# A Helical Minibinder Against a Streptococcal Bacteriocin Immunity Protein

The surface that the binder covers lies on a bacteriocin immunity protein from Streptococcus. It comprises one face of a helix, a short loop, and a largely hydrophobic stretch near the C-terminus, rich in valine, methionine, leucine and phenylalanine. The binder is a 92-residue protein of four helices.

Target sequence: MNKECHSLYRQIQLSYGNAGIRENEELSQMLLTASNQLIRSENVSLVAARLNRQLDLYLASHALKLPQAMLVLKQKLQVEAQNYRVAKVPSVMLTLFGFGKK

Starting binder: SVEEERRALFEKLLEIQKEFKKTGDENLAKRFFATAYELLSTYVSNGEARRMARRLRKIFQSMYRAHPEAAERIMKIYKERFEKLAEEEANN

Folding the sequences together gives this model.
Amino acid sequence: MNKECHSLYRQIQLSYGNAGIRENEELSQMLLTASNQLIRSENVSLVAARLNRQLDLYLASHALKLPQAMLVLKQKLQVEAQNYRVAKVPSVMLTLFGFGKK
Amino acid sequence: SVEEERRALFEKLLEIQKEFKKTGDENLAKRFFATAYELLSTYVSNGEARRMARRLRKIFQSMYRAHPEAAERIMKIYKERFEKLAEEEANN
Repeated sequence: MNKECHSLYRQIQLSYGNAGIRENEELSQMLLTASNQLIRSENVSLVAARLNRQLDLYLASHALKLPQAMLVLKQKLQVEAQNYRVAKVPSVMLTLFGFGKK
Repeated sequence: SVEEERRALFEKLLEIQKEFKKTGDENLAKRFFATAYELLSTYVSNGEARRMARRLRKIFQSMYRAHPEAAERIMKIYKERFEKLAEEEANN
């Protein structure tokens, strides 16, 4: 695992040290998945972009509440993901809802 | 590879469709939208993402026809969530 991956991996491990995060099945599973993706892909920007998008959905699902340690992680994810280009997925998801129109 | 990941996620969506049609379990509808979001997040091109989204719409339509009340309830929740996220994205 390269140096950039080690830095993000360490930050994920620090987040896992928070009991509130470990006990949150949804957040802890996201962190585990991201850790495995770092090991297998060694692509820090891709993993950061994907985890950041998962956290965006989590925030939207939980009244914009996120534990402090996850906020620190999210800031790092945004830095690491800045060079990864993605589609505008939230807007694209609205396509799924277009079958019952007026 | 990204193509293998896309295929695996699409197959998972088809499995969710199959199980939802049998059970009407709202948790499967939630998993459908979360997995769809993950699949679409693998695309760089908005055009490619929209083409896949239209395929996913057909899959969800089948789920909706099988269990309209359960699908409608979850659809309303996720529509609101993605509308909010889309607004935040447009304002950046």

Binder helices 2, 3 and 4 surround the target's Val89 to Phe99, while helices 2 and 4 also reach its Arg53 to Ser61. All structures and binding outcomes here come from computation, and none has been measured. Each candidate is built on the current lead, the best design so far, and compared with it. Mutations always refer to the binder.

## The flanking helices and the approach to Met93

The first candidate, K79R, replaces a helix 4 lysine that lies against the target's Phe97. It ranks about level with the starting design, which remains the lead. Arginine keeps the contact, suggesting that either long, basic side chain can cover the ring.

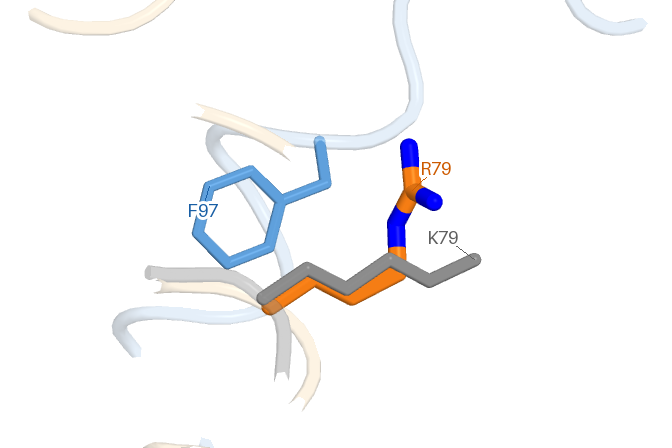
K79R beside the target's Phe97, with the old side chain in gray, the new one in orange and target residues in blue. Only one of the repeated predictions is pictured each time, with dashes for its possible hydrogen bonds; the text follows the consensus of the predictions, so the two can differ.

In helix 1, E5I removes a glutamate that forms a salt bridge with the target's Arg50. The mutation is computed to be strongly unfavorable, and the binder can no longer be placed reliably. Isoleucine is nonpolar and less suited to a helix, either of which might matter here.

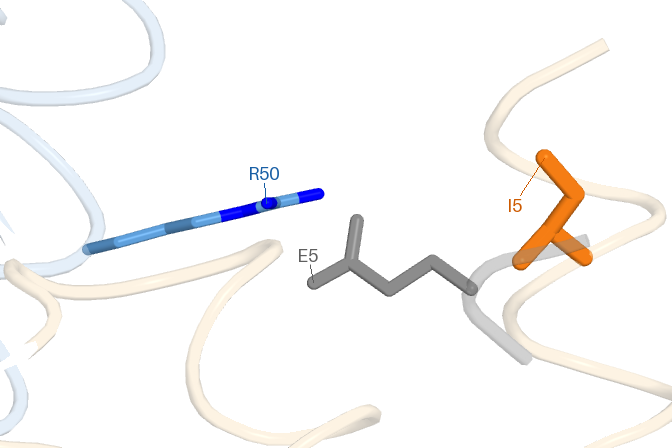
E5I near the target's Arg50, with the variant laid onto the earlier design's pose.

L40M and E83R together alter a helix 2 leucine touching the target's Met93 and a helix 4 glutamate touching its Leu94. The pair ranks worse and leaves the binding mode uncertain. Either the more flexible methionine or the charge reversal could be responsible.

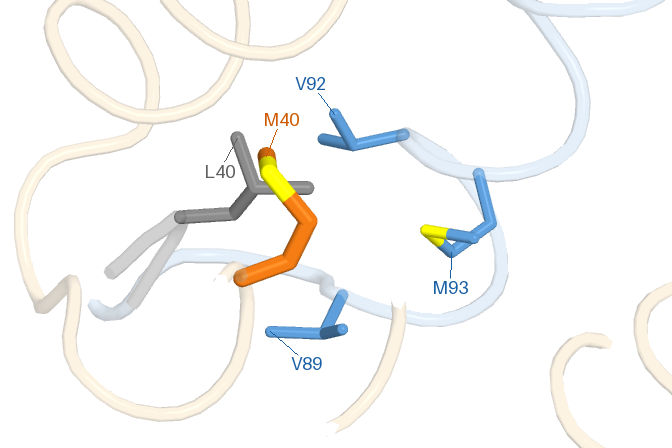
L40M with the target's Val89, Val92 and Met93.

E5R reverses the charge of the glutamate paired with the target's Arg50. The result is computed to be roughly neutral, and the lead stands. Arg5 only grazes target Leu57. Binder Arg81 trades target Ser61 for Leu64, and binder Tyr43 loses its backbone hydrogen bond to target Ala87. The salt bridge thus appears dispensable, so its loss alone cannot explain the isoleucine result.

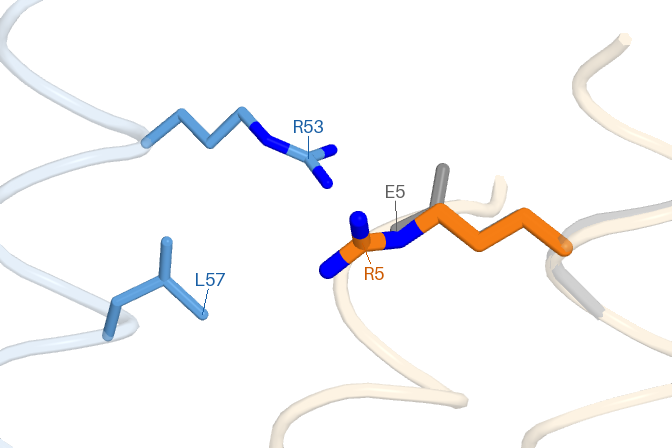
E5R with the target's Arg53 and Leu57, the old binder laid onto the new pose.

In helix 3, R50W replaces the binder's own Arg50, which brushes the target's Ser91 and Val92. This candidate ranks worse, with no dependable model of the complex. The large indole may fit poorly at this edge.

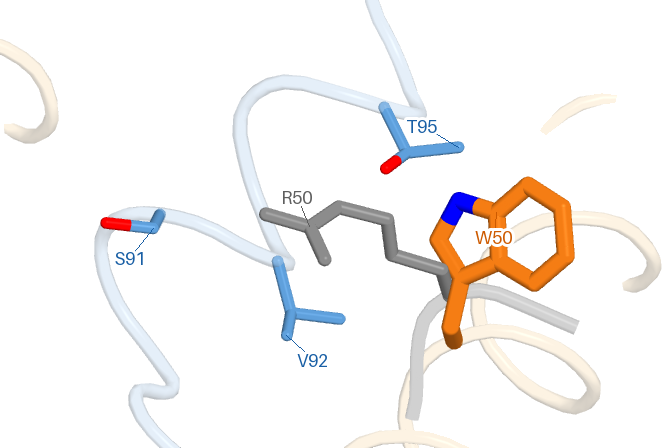
R50W with the target's Ser91, Val92 and Thr95.

Binder Arg81, in helix 4, rests against the target's Ala60 and Ser61 and hydrogen-bonds to the serine. R81E is computed to be unfavorable, and the pose becomes doubtful. Glutamate is shorter and cannot donate hydrogen bonds as arginine does, which may weaken the predicted hold on this helix.

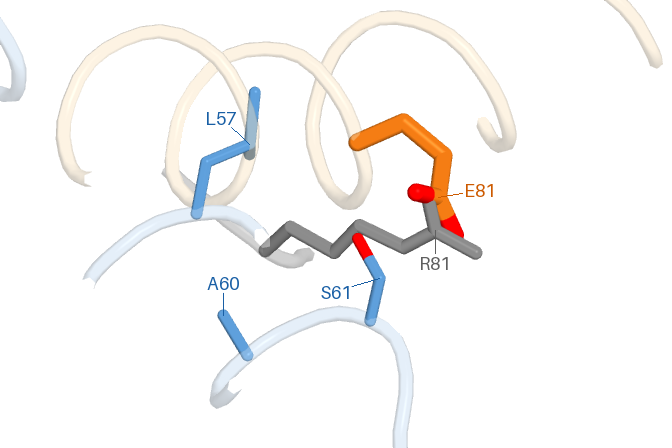
R81E near the target's Leu57, Ala60 and Ser61, with the variant laid onto the earlier design's pose.

## The hydrophobic stretch and the adjoining loop

F60W enlarges a helix 3 ring that contacts the target's Phe99. The ranking hardly moves, and the mutation is not kept. Tryptophan only skims target Leu96 and Phe99, so its extra surface seems to add little.

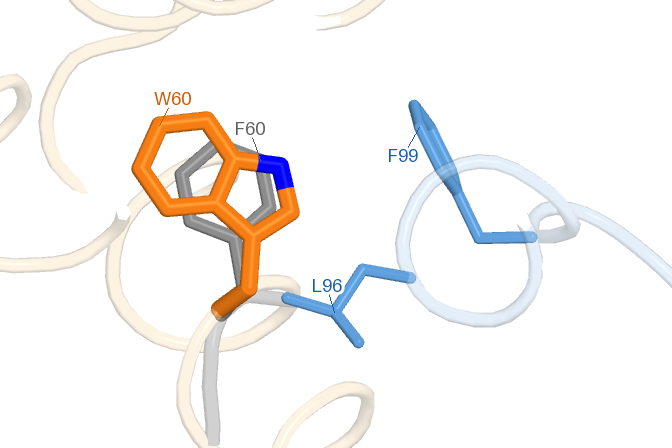
F60W with the target's Leu96 and Phe99.

A36W puts tryptophan in place of a helix 2 alanine that sits against the target's Met93. It ranks worse, and no convincing pose emerges. An alanine already touching its partner probably leaves little room for a ring.

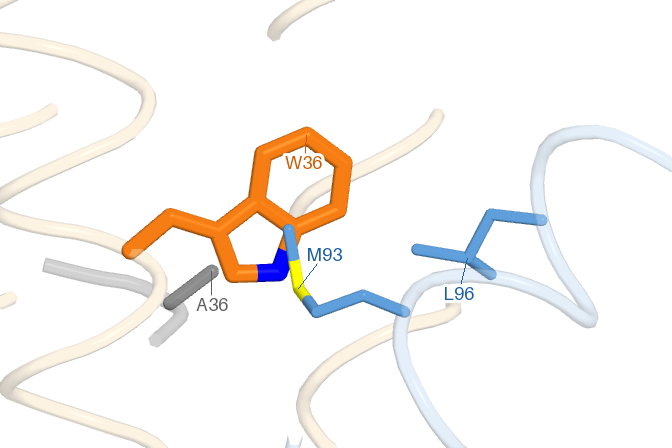
A36W with the target's Met93 and Leu96.

A36Q and L40F enlarge two binder residues that meet target Met93. The combination is computed to be unfavorable, again without a trustworthy placement. Crowding is plausible, although the effects of the two mutations cannot be separated.

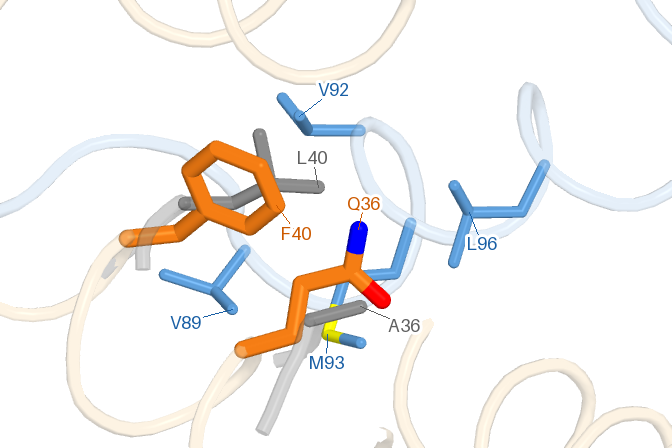
L40F and A36Q with the target's Val89, Val92, Met93 and Leu96.

In the loop after helix 2, Y43W changes a residue whose backbone hydrogen-bonds to that of target Ala87. The candidate ranks about the same, leaving the lead in place. The bond persists, as might be expected of a main-chain interaction.

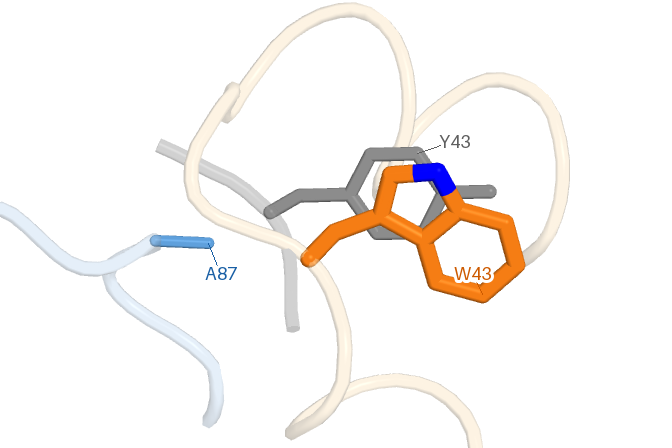
Y43W beside the target's Ala87.

## The rim and the hydrogen-bonded contacts

E88A shortens a helix 4 glutamate that has no consistent contact with the target. It is computed to be favorable and becomes the current lead. Alanine makes no steady contact either, so the interface does not explain the gain, though alanine's preference for helices may contribute.

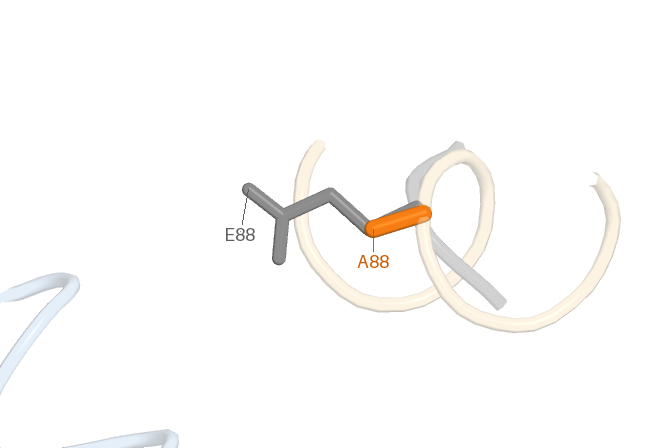
E88A, with no target residue near enough to be drawn.

Y37E and V44D introduce two acids. Binder Tyr37 hydrogen-bonds to the backbone of target Arg53 and touches that residue, Leu57, Val89 and Met93. Binder Val44 lies against target Tyr84 and Arg85 and bonds to Ala87 through its backbone. The pair ranks worse. Glu37 retains only Met93, and Asp44 scarcely reaches Arg85. Binder Tyr43 and Asn46 lose contacts with Ala87, and the Glu5 salt bridge disappears. Binder Leu40 and Phe82 gain target Val92 and Pro90, respectively, but this apparently cannot offset the losses.

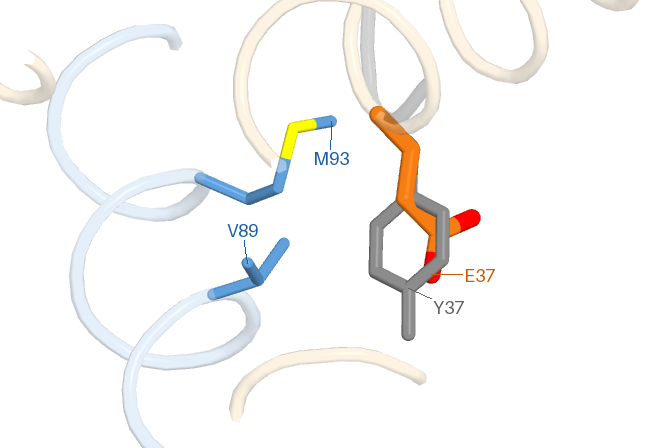
Y37E with the target's Val89 and Met93, the old binder laid onto the new pose.

Q61L and Y64M replace helix 3 residues that both contact the target's Phe99. This candidate ranks far worse, and its position on the target is unresolved. Both replacements are hydrophobic, which suggests that shape or polar groups also matter around this ring.

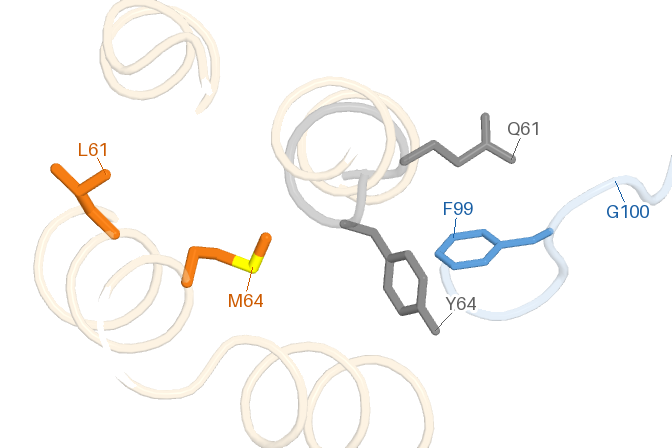
Q61L and Y64M near the target's Phe99 and Gly100, with the variant laid onto the earlier design's pose.

R50Y accompanies a repeat of K79R. In the current lead, these binder residues touch target Val92 and Phe97, respectively. The ranking is essentially unchanged, and neither mutation is retained. Both contacts survive, while binder Leu40 gains target Val92 and binder Glu89 loses target Lys88. Position 50 can evidently accept a ring in this setting, so the earlier penalty may reflect tryptophan's particular bulk.

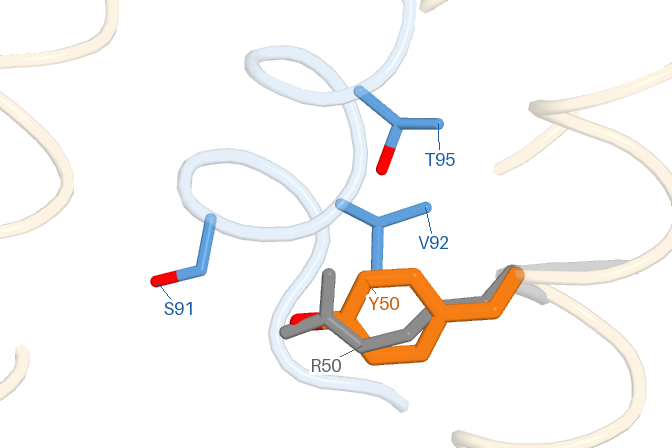
R50Y with the target's Ser91, Val92 and Thr95.

V2I alters a helix 1 valine in slight contact with target Arg50. With it, R57Q shortens a helix 3 arginine that lies along target Thr95, Leu96 and Phe99 and hydrogen-bonds to the Thr95 backbone. Together they are computed to be strongly unfavorable, with no reliable pose. The arginine's extensive contacts make its loss the likelier cause, but it is not tested alone.

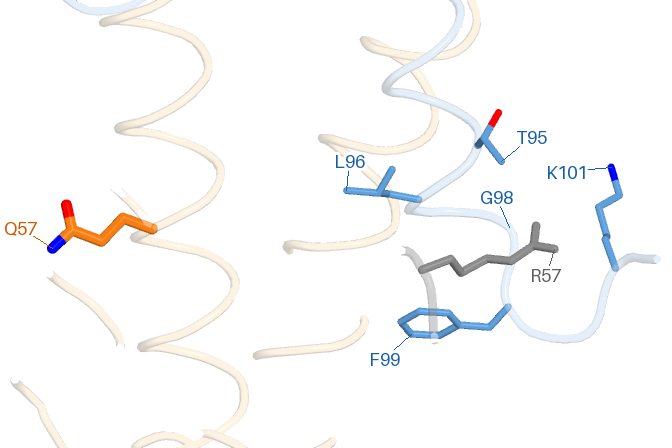
R57Q near the target's Thr95, Leu96 and Phe99, with the variant laid onto the earlier design's pose.

## Where helices 2 and 4 meet the target

L40V shortens the leucine against target Met93, while Y78E replaces a helix 4 tyrosine that just reaches target Phe97. The candidate ranks worse. Val40 touches target Val89, Val92 and Met93, and Glu78 meets Phe97. However, binder Ala36 loses Met93, Tyr37 loses its hydrogen bond to target Arg53, and the Glu5 salt bridge breaks. Helix 2 may have settled into a poorer position.

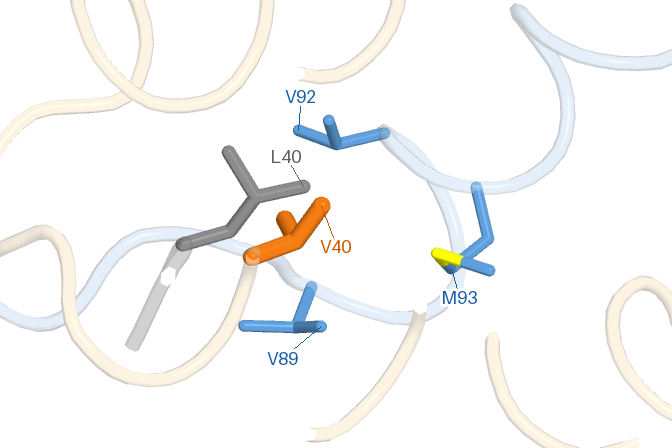
L40V with the target's Val89, Val92 and Met93.

Binder Leu85, in helix 4, fits among the target's Asp56, Leu57, Ala60 and Pro90. L85F is computed to be highly unfavorable, and the complex is no longer modelled with confidence. The space probably suits leucine but cannot take a larger, rigid ring.

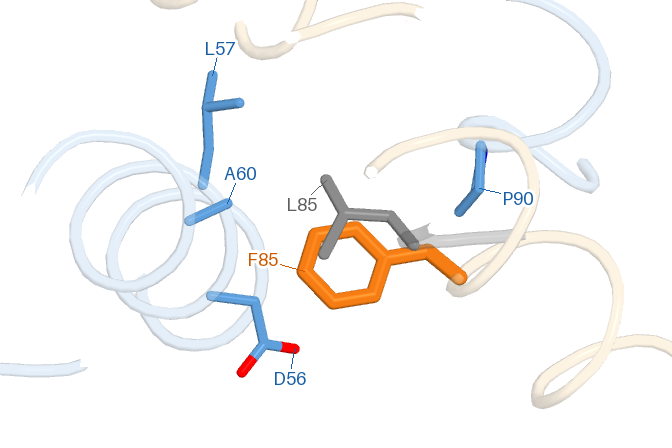
L85F with the target's Asp56, Leu57, Ala60 and Pro90.

A34E and M75K add charges in place of a helix 2 alanine that grazes target Leu57 and a helix 4 methionine that touches target Phe97 and Phe99. The pair ranks better and is carried forward with E88A. Lys75 keeps the Phe97 contact, presumably through its aliphatic stem, while Glu34 approaches the like-charged Glu26 of the target. These contacts do not account for the gain, and neither mutation can be credited alone.

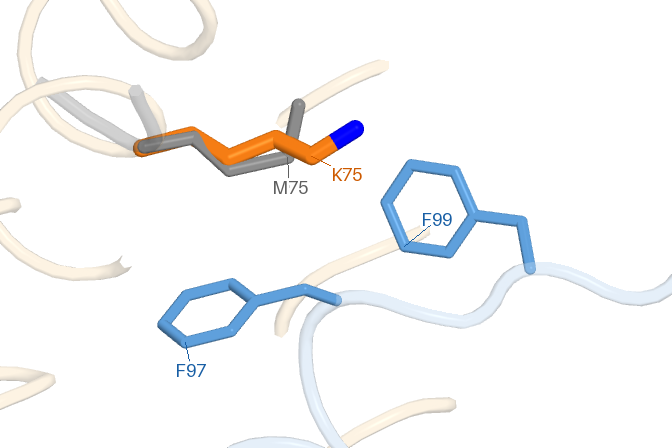
M75K with the target's Phe97 and Phe99.

F33Y adds a hydroxyl to a helix 2 ring lying against the target's Leu96 and Phe97. It ranks far better and becomes the current lead. Tyr33 keeps those contacts and also reaches target Met93. Binder Glu34 now touches target Leu57 and hydrogen-bonds to Ser61, while binder Tyr37 gains target Pro90. Arg81 releases Ser61, and the Glu5 salt bridge is lost. The hydroxyl has no evident bonding partner on the target, so the benefit may come from a better seating of helix 2.

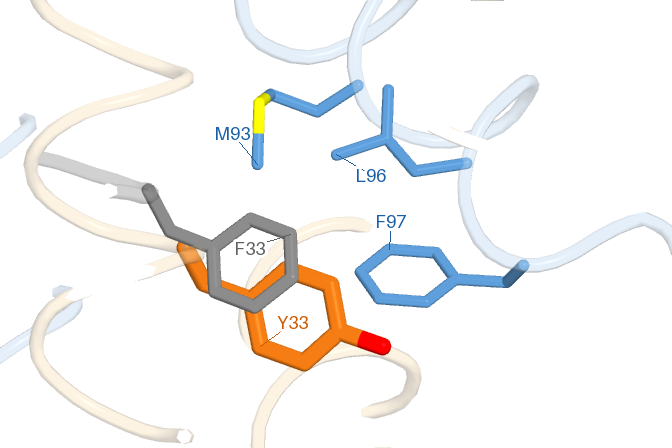
F33Y with the target's Met93, Leu96 and Phe97.

## The interface as a whole

The best design carries F33Y, A34E, M75K and E88A. It ranks far better than the starting binder, and its interface is predicted with confidence.

Final binder: SVEEERRALFEKLLEIQKEFKKTGDENLAKRFYETAYELLSTYVSNGEARRMARRLRKIFQSMYRAHPEAAERIKKIYKERFEKLAEAEANN

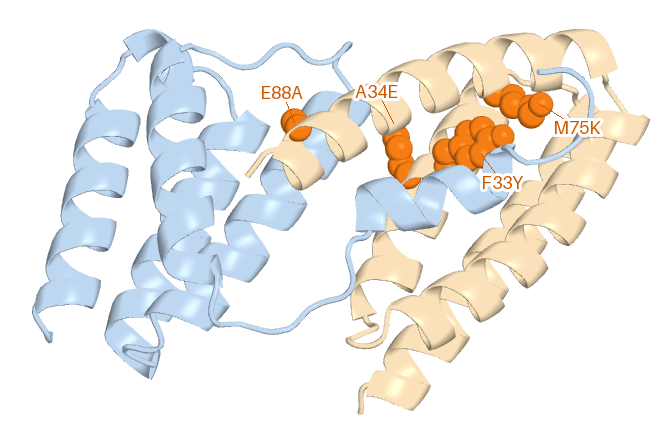
The final complex, with the target in pale blue, the binder in pale orange and the side chains that differ from the start as orange spheres.

The predictions favor a binder that closely encloses the target's Met93, Leu96, Phe97 and Phe99. On binder helix 2, this means tyrosine at 33, a small residue at 36, and probably Tyr37 and Leu40, which were changed only alongside other residues. On helix 3, they favor keeping Arg57, Gln61 and Tyr64 around target Phe99, with the same caveat, while position 60 accepts either aromatic residue tried. Long, basic side chains can cover target Phe97 from binder positions 75 and 79, and in the final model Lys75 also hydrogen-bonds to the Phe99 backbone.

Along the other target helix, the models favor leucine at binder position 85 and arginine at 81, which now bonds to the backbone of target Ala60, while binder Glu34 engages Ser61. The binder loop holds target Ala87 through main-chain hydrogen bonds. At the margins, alanine is preferred to glutamate at binder position 88, and position 5 accepts either charge.

The predictions argue against large rings at binder positions 36 and 85, tryptophan at 50, isoleucine at 5, an acid at 81, and paired acids at 37 and 44. Although the target surface is hydrophobic, added bulk seldom helps, and the modelled fit benefits most from a small change to a ring already in place.